# Side-chain swaps in a nanobody against a YpoC-like protein

The nanobody covered a patch of helices and an adjoining loop on the YpoC-like domain-containing protein of Pontibacillus yanchengensis, a surface mixing acidic and aliphatic side chains. All structures and binding outcomes here were predicted by computer, not measured.

Target: MYSIDSIDTWKKERDYIASLYKSRQNQKASSCMEKHIIGFIQSLYQLNEREYRDDASIHKDIEGFQYKPMNTVDRLTFIDHSKQHYHAYIQLDELYESLEKQFAKAKVLKKKDQS

Starting nanobody: QVQLVESGGGPVEAGGSLRLSCAASGRTSDIFRMAWFRQAPGKEREFLSVLNWKTGSPSIADSVKGRFTMSRDPAKITVYLQMNGLKPEDTAVYYCAASSSILGKDITSEDEYTDWGQGTQVTVSS

Numbering is sequential along each chain rather than by an antibody scheme. Each trial altered the best design so far, called the reference.

## 1. I102->Y

Binder I102, in CDR3, packed against target E34, I37 and D80, its backbone hydrogen-bonded to D80. The model suggested that tyrosine left affinity far lower than before. No reliable pose emerged, perhaps because the ring was too bulky for this site.

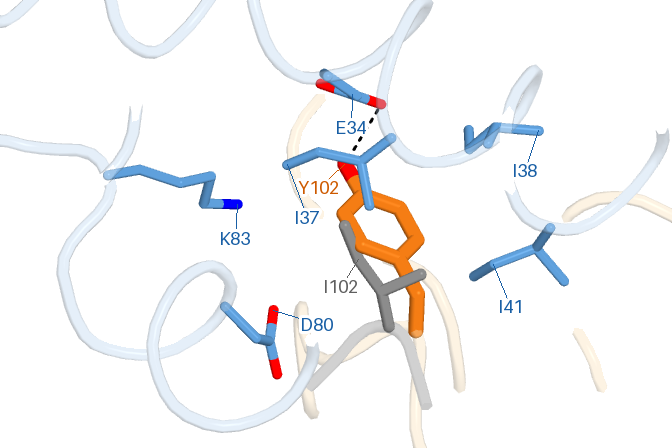
I102->Y near target E34, I37 and D80, with the old side chain gray, the new one orange and target residues blue. Throughout, dashed lines are the polar contacts of just the one model drawn; the text follows the consensus of the predictions, so the two can differ.

## 2. N52->F

In CDR2, binder N52 rested against target D54. The phenylalanine variant was predicted to engage the target less strongly than the reference. F52 touched target D54 and D55, but a large nonpolar ring probably suited these carboxylates poorly.

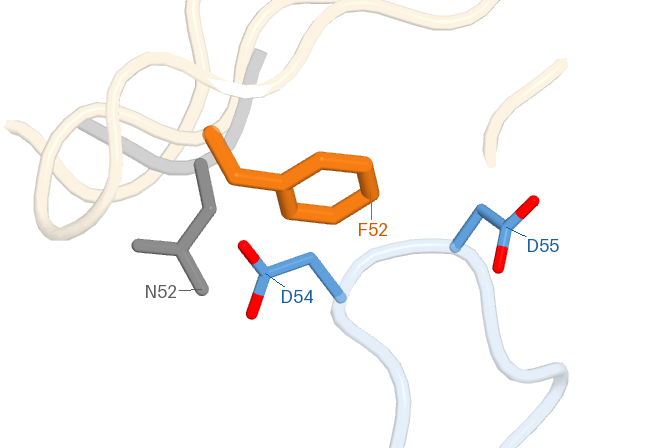
N52->F with target D54 and D55.

## 3. I102->K/I107->E

Binder I102 lay against target E34, I37 and D80, and binder I107, also in CDR3, against D55. Under the paired swaps, predicted affinity fell sharply. The complex could not be placed with confidence. Losing the compact hydrophobe at 102 or bringing a negative charge near target D55 could each explain this.

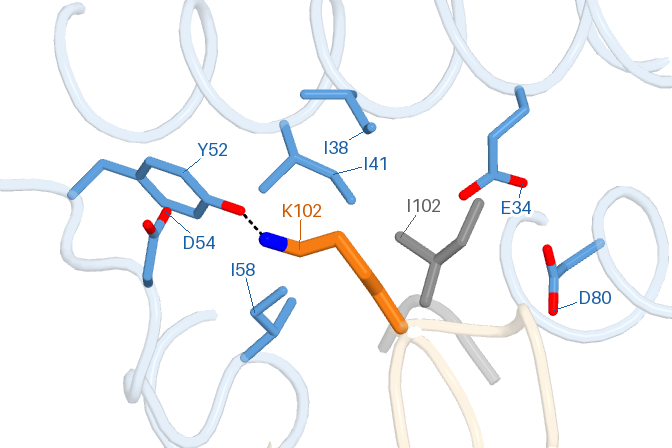
I102->K with target residues including E34, I38 and D80.

## 4. S101->K/I102->Y

Binder S101 only grazed target D80 and H81, beside I102 on its helical site. The model put affinity far below that of the reference, again without a dependable pose. Tyrosine alone had done likewise, so the lysine evidently offered no rescue.

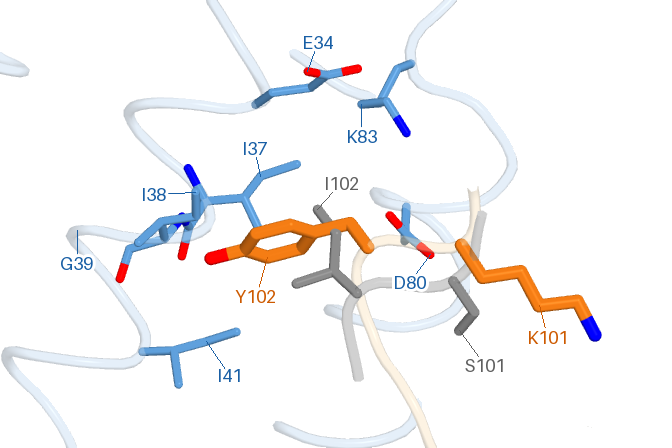
S101->K/I102->Y with target residues including E34, I37 and D80.

## 5. L103->S

Binder L103, in CDR3, packed on target L76 and made a backbone-to-backbone hydrogen bond with I58. The serine variant was predicted to bind less strongly. S103 hydrogen-bonded to target H59 and D80, which apparently did not make up for the leucine's contacts.

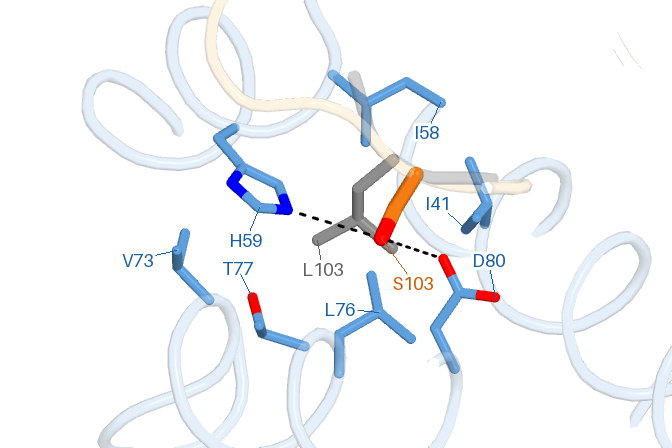
L103->S with target residues including I58, H59, L76 and D80.

## 6. G104->E

Binder G104, in CDR3, brushed target S57, I58 and H59. With glutamate there, computed affinity went down. E104 made only glancing contacts, and binder I107 lost its packing on target D55. The loop may have had little room for a side chain here.

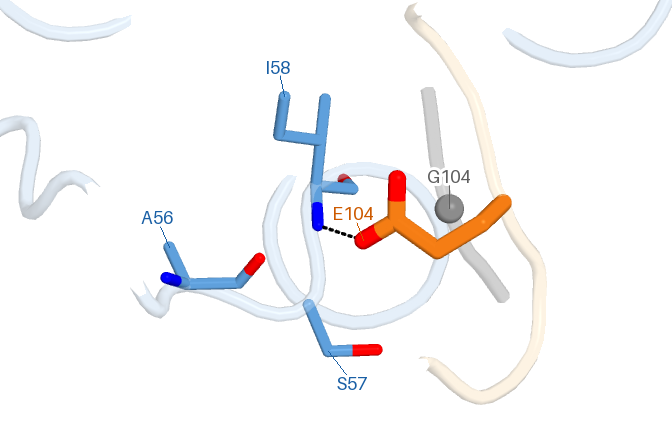
G104->E with target A56, S57 and I58.

## 7. F32->L

In CDR1, binder F32 packed on target I38. The model suggested that leucine left affinity much lower. No trustworthy pose was found, hinting that the aromatic ring supplied something a smaller aliphatic group could not.

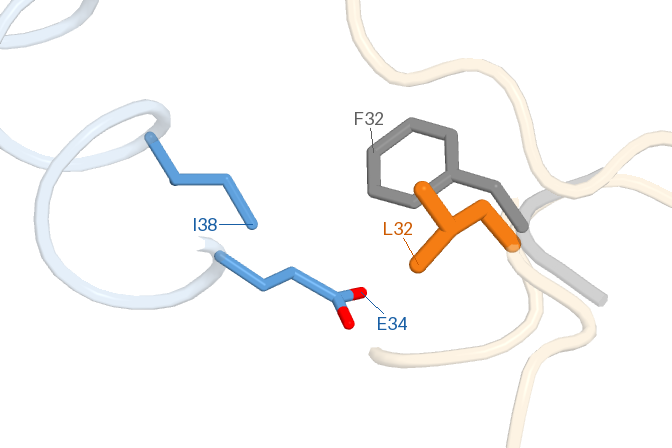
F32->L with target E34 and I38.

## 8. N52->K

Lysine replaced binder N52, which lay against target D54. This variant engaged the target less strongly than the reference in the model. Yet K52 formed a salt bridge with target D54 and a hydrogen bond to target Y52. These contacts did not explain the decline, although lysine, like phenylalanine, may have been too large.

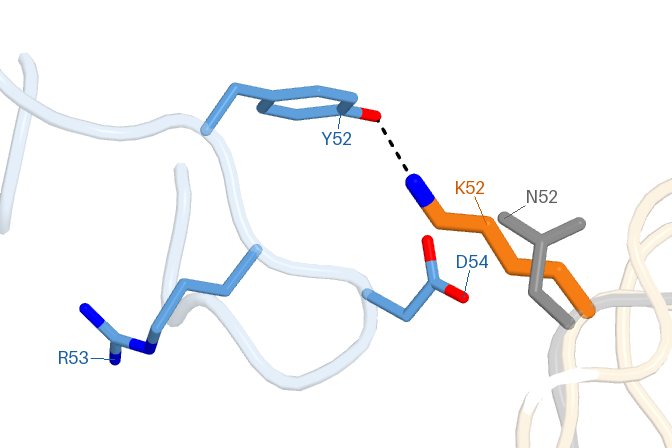
N52->K with target Y52, R53 and D54.

## 9. N52->H/G104->H

Binder N52 touched target D54, while binder G104 skimmed the target stretch from S57 to H59. With histidine at both positions, predicted affinity dropped. H52 stayed on target D54, and H104 packed on I58 and hydrogen-bonded to the A56 backbone, but binder S57 lost its hydrogen bond to D54. Neither swap could be singled out, though both enlarged positions where larger residues had already fared worse.

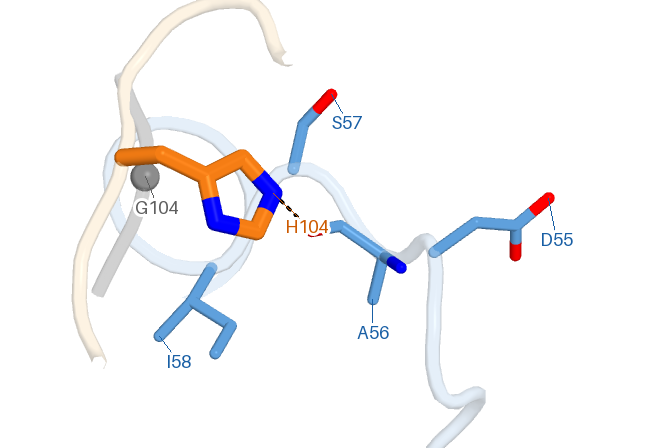
G104->H with target D55, A56, S57 and I58.

## 10. K105->W

Binder K105, in CDR3, packed on target H59. The model suggested that tryptophan left affinity higher than before, and this design became the reference. W105 packed on target I58, H59, V73, L76 and T77, hydrogen-bonded to D80, and paired its backbone with those of I58 and H59. The indole probably suited the site by covering nonpolar surface while offering an NH to the carboxylate.

Elsewhere, binder F32 moved from target I38 to E34, I102 reached I38, and S101 bonded to H81. Binder K54 lost its salt bridge with target E34, and binder S57 its hydrogen bond to D54.

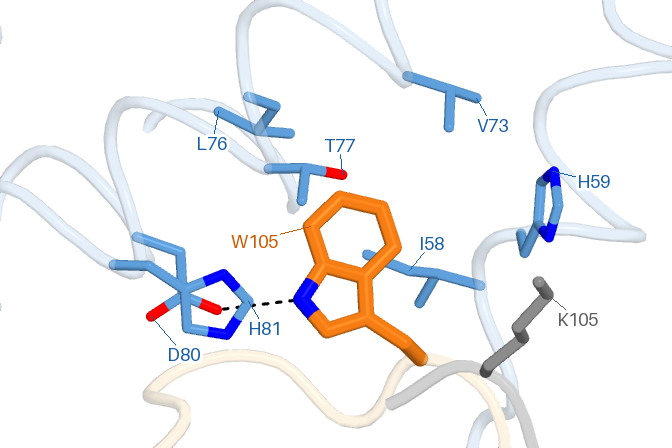
K105->W with target I58, H59, V73, L76, T77 and D80.

## 11. F32->V/D106->F

Binder F32 now rested on target E34, and binder D106, in CDR3, lightly touched target S57. The double variant was predicted to bind less strongly than the reference. The pose shifted: F106 packed on target H59, V32 had no lasting contact, and binder N52, T55 and S57 each lost an interaction with target D54. Loosening CDR2 plausibly cost more than CDR3 gained, but the swaps were not tested separately.

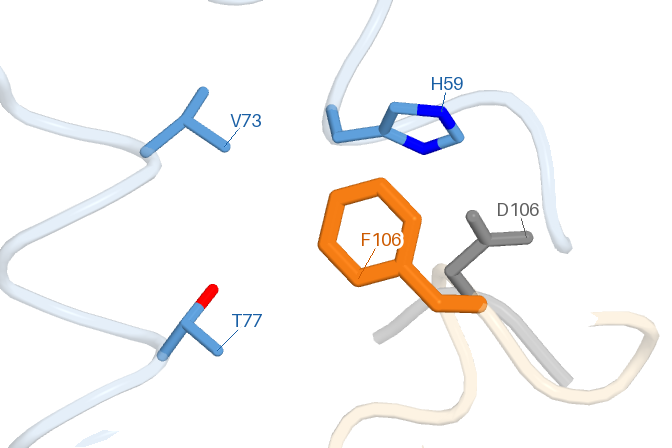
D106->F with target H59, V73 and T77, the old binder laid onto the new pose.

## 12. D106->N

Binder D106, marginally in contact with target S57, was exchanged for its amide. Under this swap, computed affinity fell steeply. N106 held no persistent contact with the target, and so small a change in contacts left the size of the drop unexplained.

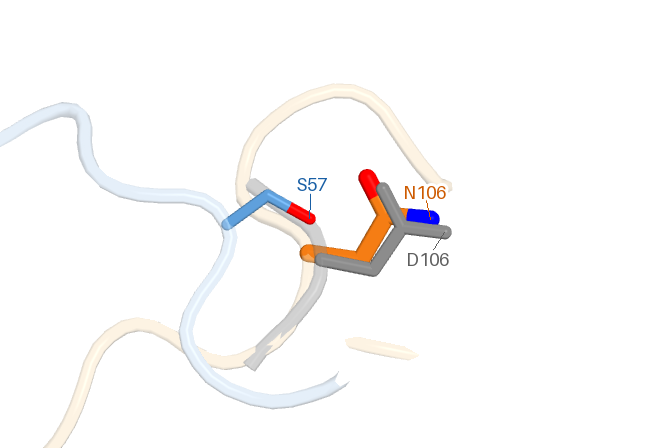
D106->N with target S57.

## 13. S57->N/D106->N

Binder S57, in CDR2, packed on target D54, and binder D106 grazed the target's own S57. The model suggested that the pair raised affinity, and both swaps were carried forward. N57 hydrogen-bonded to target D54 and packed on D54 and D55, while N106 bonded to and packed on H59. Binder R33 and N52 gained hydrogen bonds to the target D54 backbone. Binder S59 lost its bond to target D55, and I107 moved from D55 to A56.

Because D106->N alone had fared far worse, N57 made the difference in this background, possibly by anchoring CDR2 to the acidic loop. It was never tried without N106.

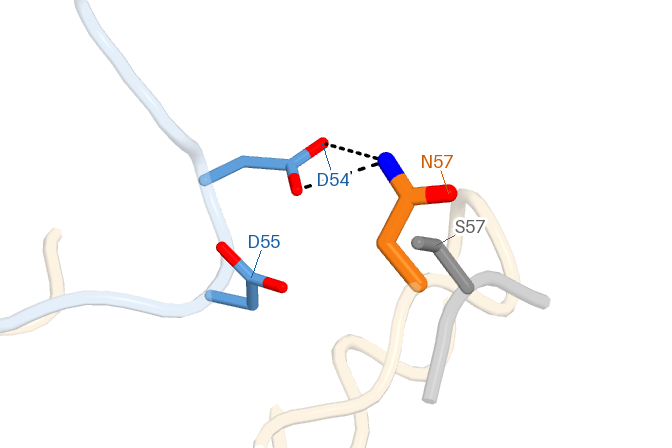
S57->N with target D54 and D55.

## 14. P58->A

Binder P58, in CDR2, scarcely met target D55. The alanine variant was predicted to engage the target more strongly and became the reference. The A58 backbone hydrogen-bonded to target D55, and binder S59 bonded to that residue's backbone, although binder N106 no longer packed on H59. Proline lacks a backbone NH, so alanine probably helped by supplying a donor and relaxing the strand.

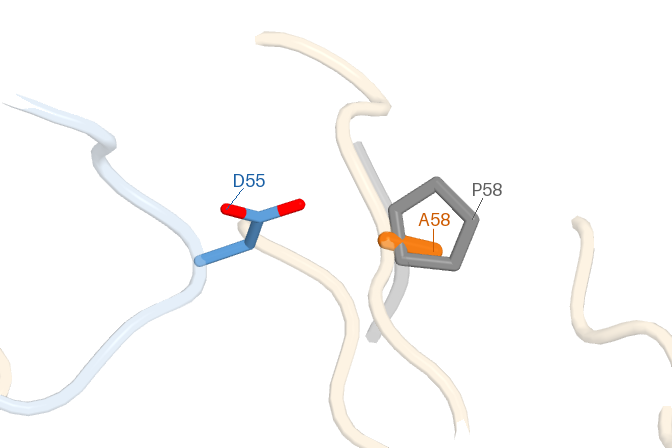
P58->A with target D55.

## 15. F32->Y

Binder F32 packed on target E34. With tyrosine, predicted affinity held about steady, and the reference was retained. Y32 kept the packing and added a hydrogen bond to E34. Binder N106 regained its packing on target H59, but A58 lost its bond to D55. Keeping the ring seemed to matter more than adding a hydroxyl.

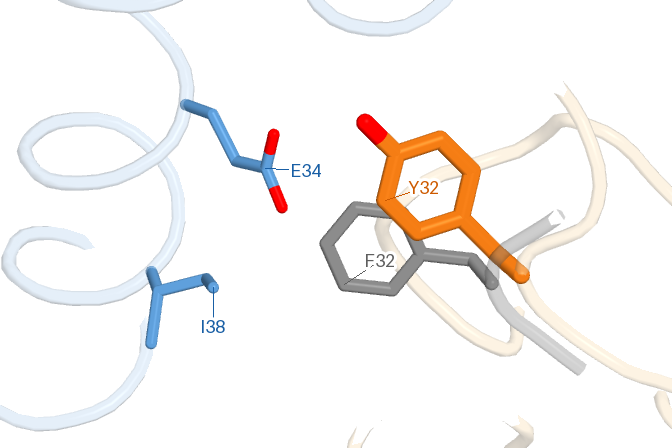
F32->Y with target E34 and I38.

## The resulting design

The best design came from trial 14 and carried S57->N/P58->A/K105->W/D106->N. Its predicted binding was far stronger than that of the starting nanobody, and its interface was modelled with confidence.

Final nanobody: QVQLVESGGGPVEAGGSLRLSCAASGRTSDIFRMAWFRQAPGKEREFLSVLNWKTGNASIADSVKGRFTMSRDPAKITVYLQMNGLKPEDTAVYYCAASSSILGWNITSEDEYTDWGQGTQVTVSS

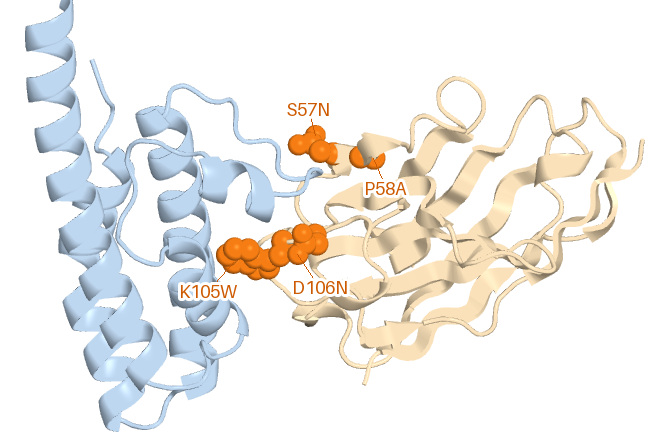
The final complex, with the target pale blue, the binder pale orange and side chains that differ from the start as orange spheres.

## What the predictions favored

On the target's helices, the predictions favored hydrophobic CDR3 side chains: isoleucine at binder 102 against target I37 and I38, leucine at 103 against I37, I41, I58 and L76, and tryptophan at 105 across I58, V73, L76 and T77. All three also hydrogen-bonded to target D80. Glycine was preferred at binder 104, whose backbone paired with target I58, and an aromatic ring at binder 32, beside target E34.

At the target's D54 and D55, they favored small polar groups and available backbone donors: binder N52, T55, N57 and S59, with alanine rather than proline at 58. Asparagine at binder 106 was favored only alongside N57.

The changes to avoid, by these predictions, were tyrosine at binder 102, serine at 103, larger residues at 52 or 104, and loss of the ring at 32. An added hydrogen bond or salt bridge did not by itself ensure better predicted binding.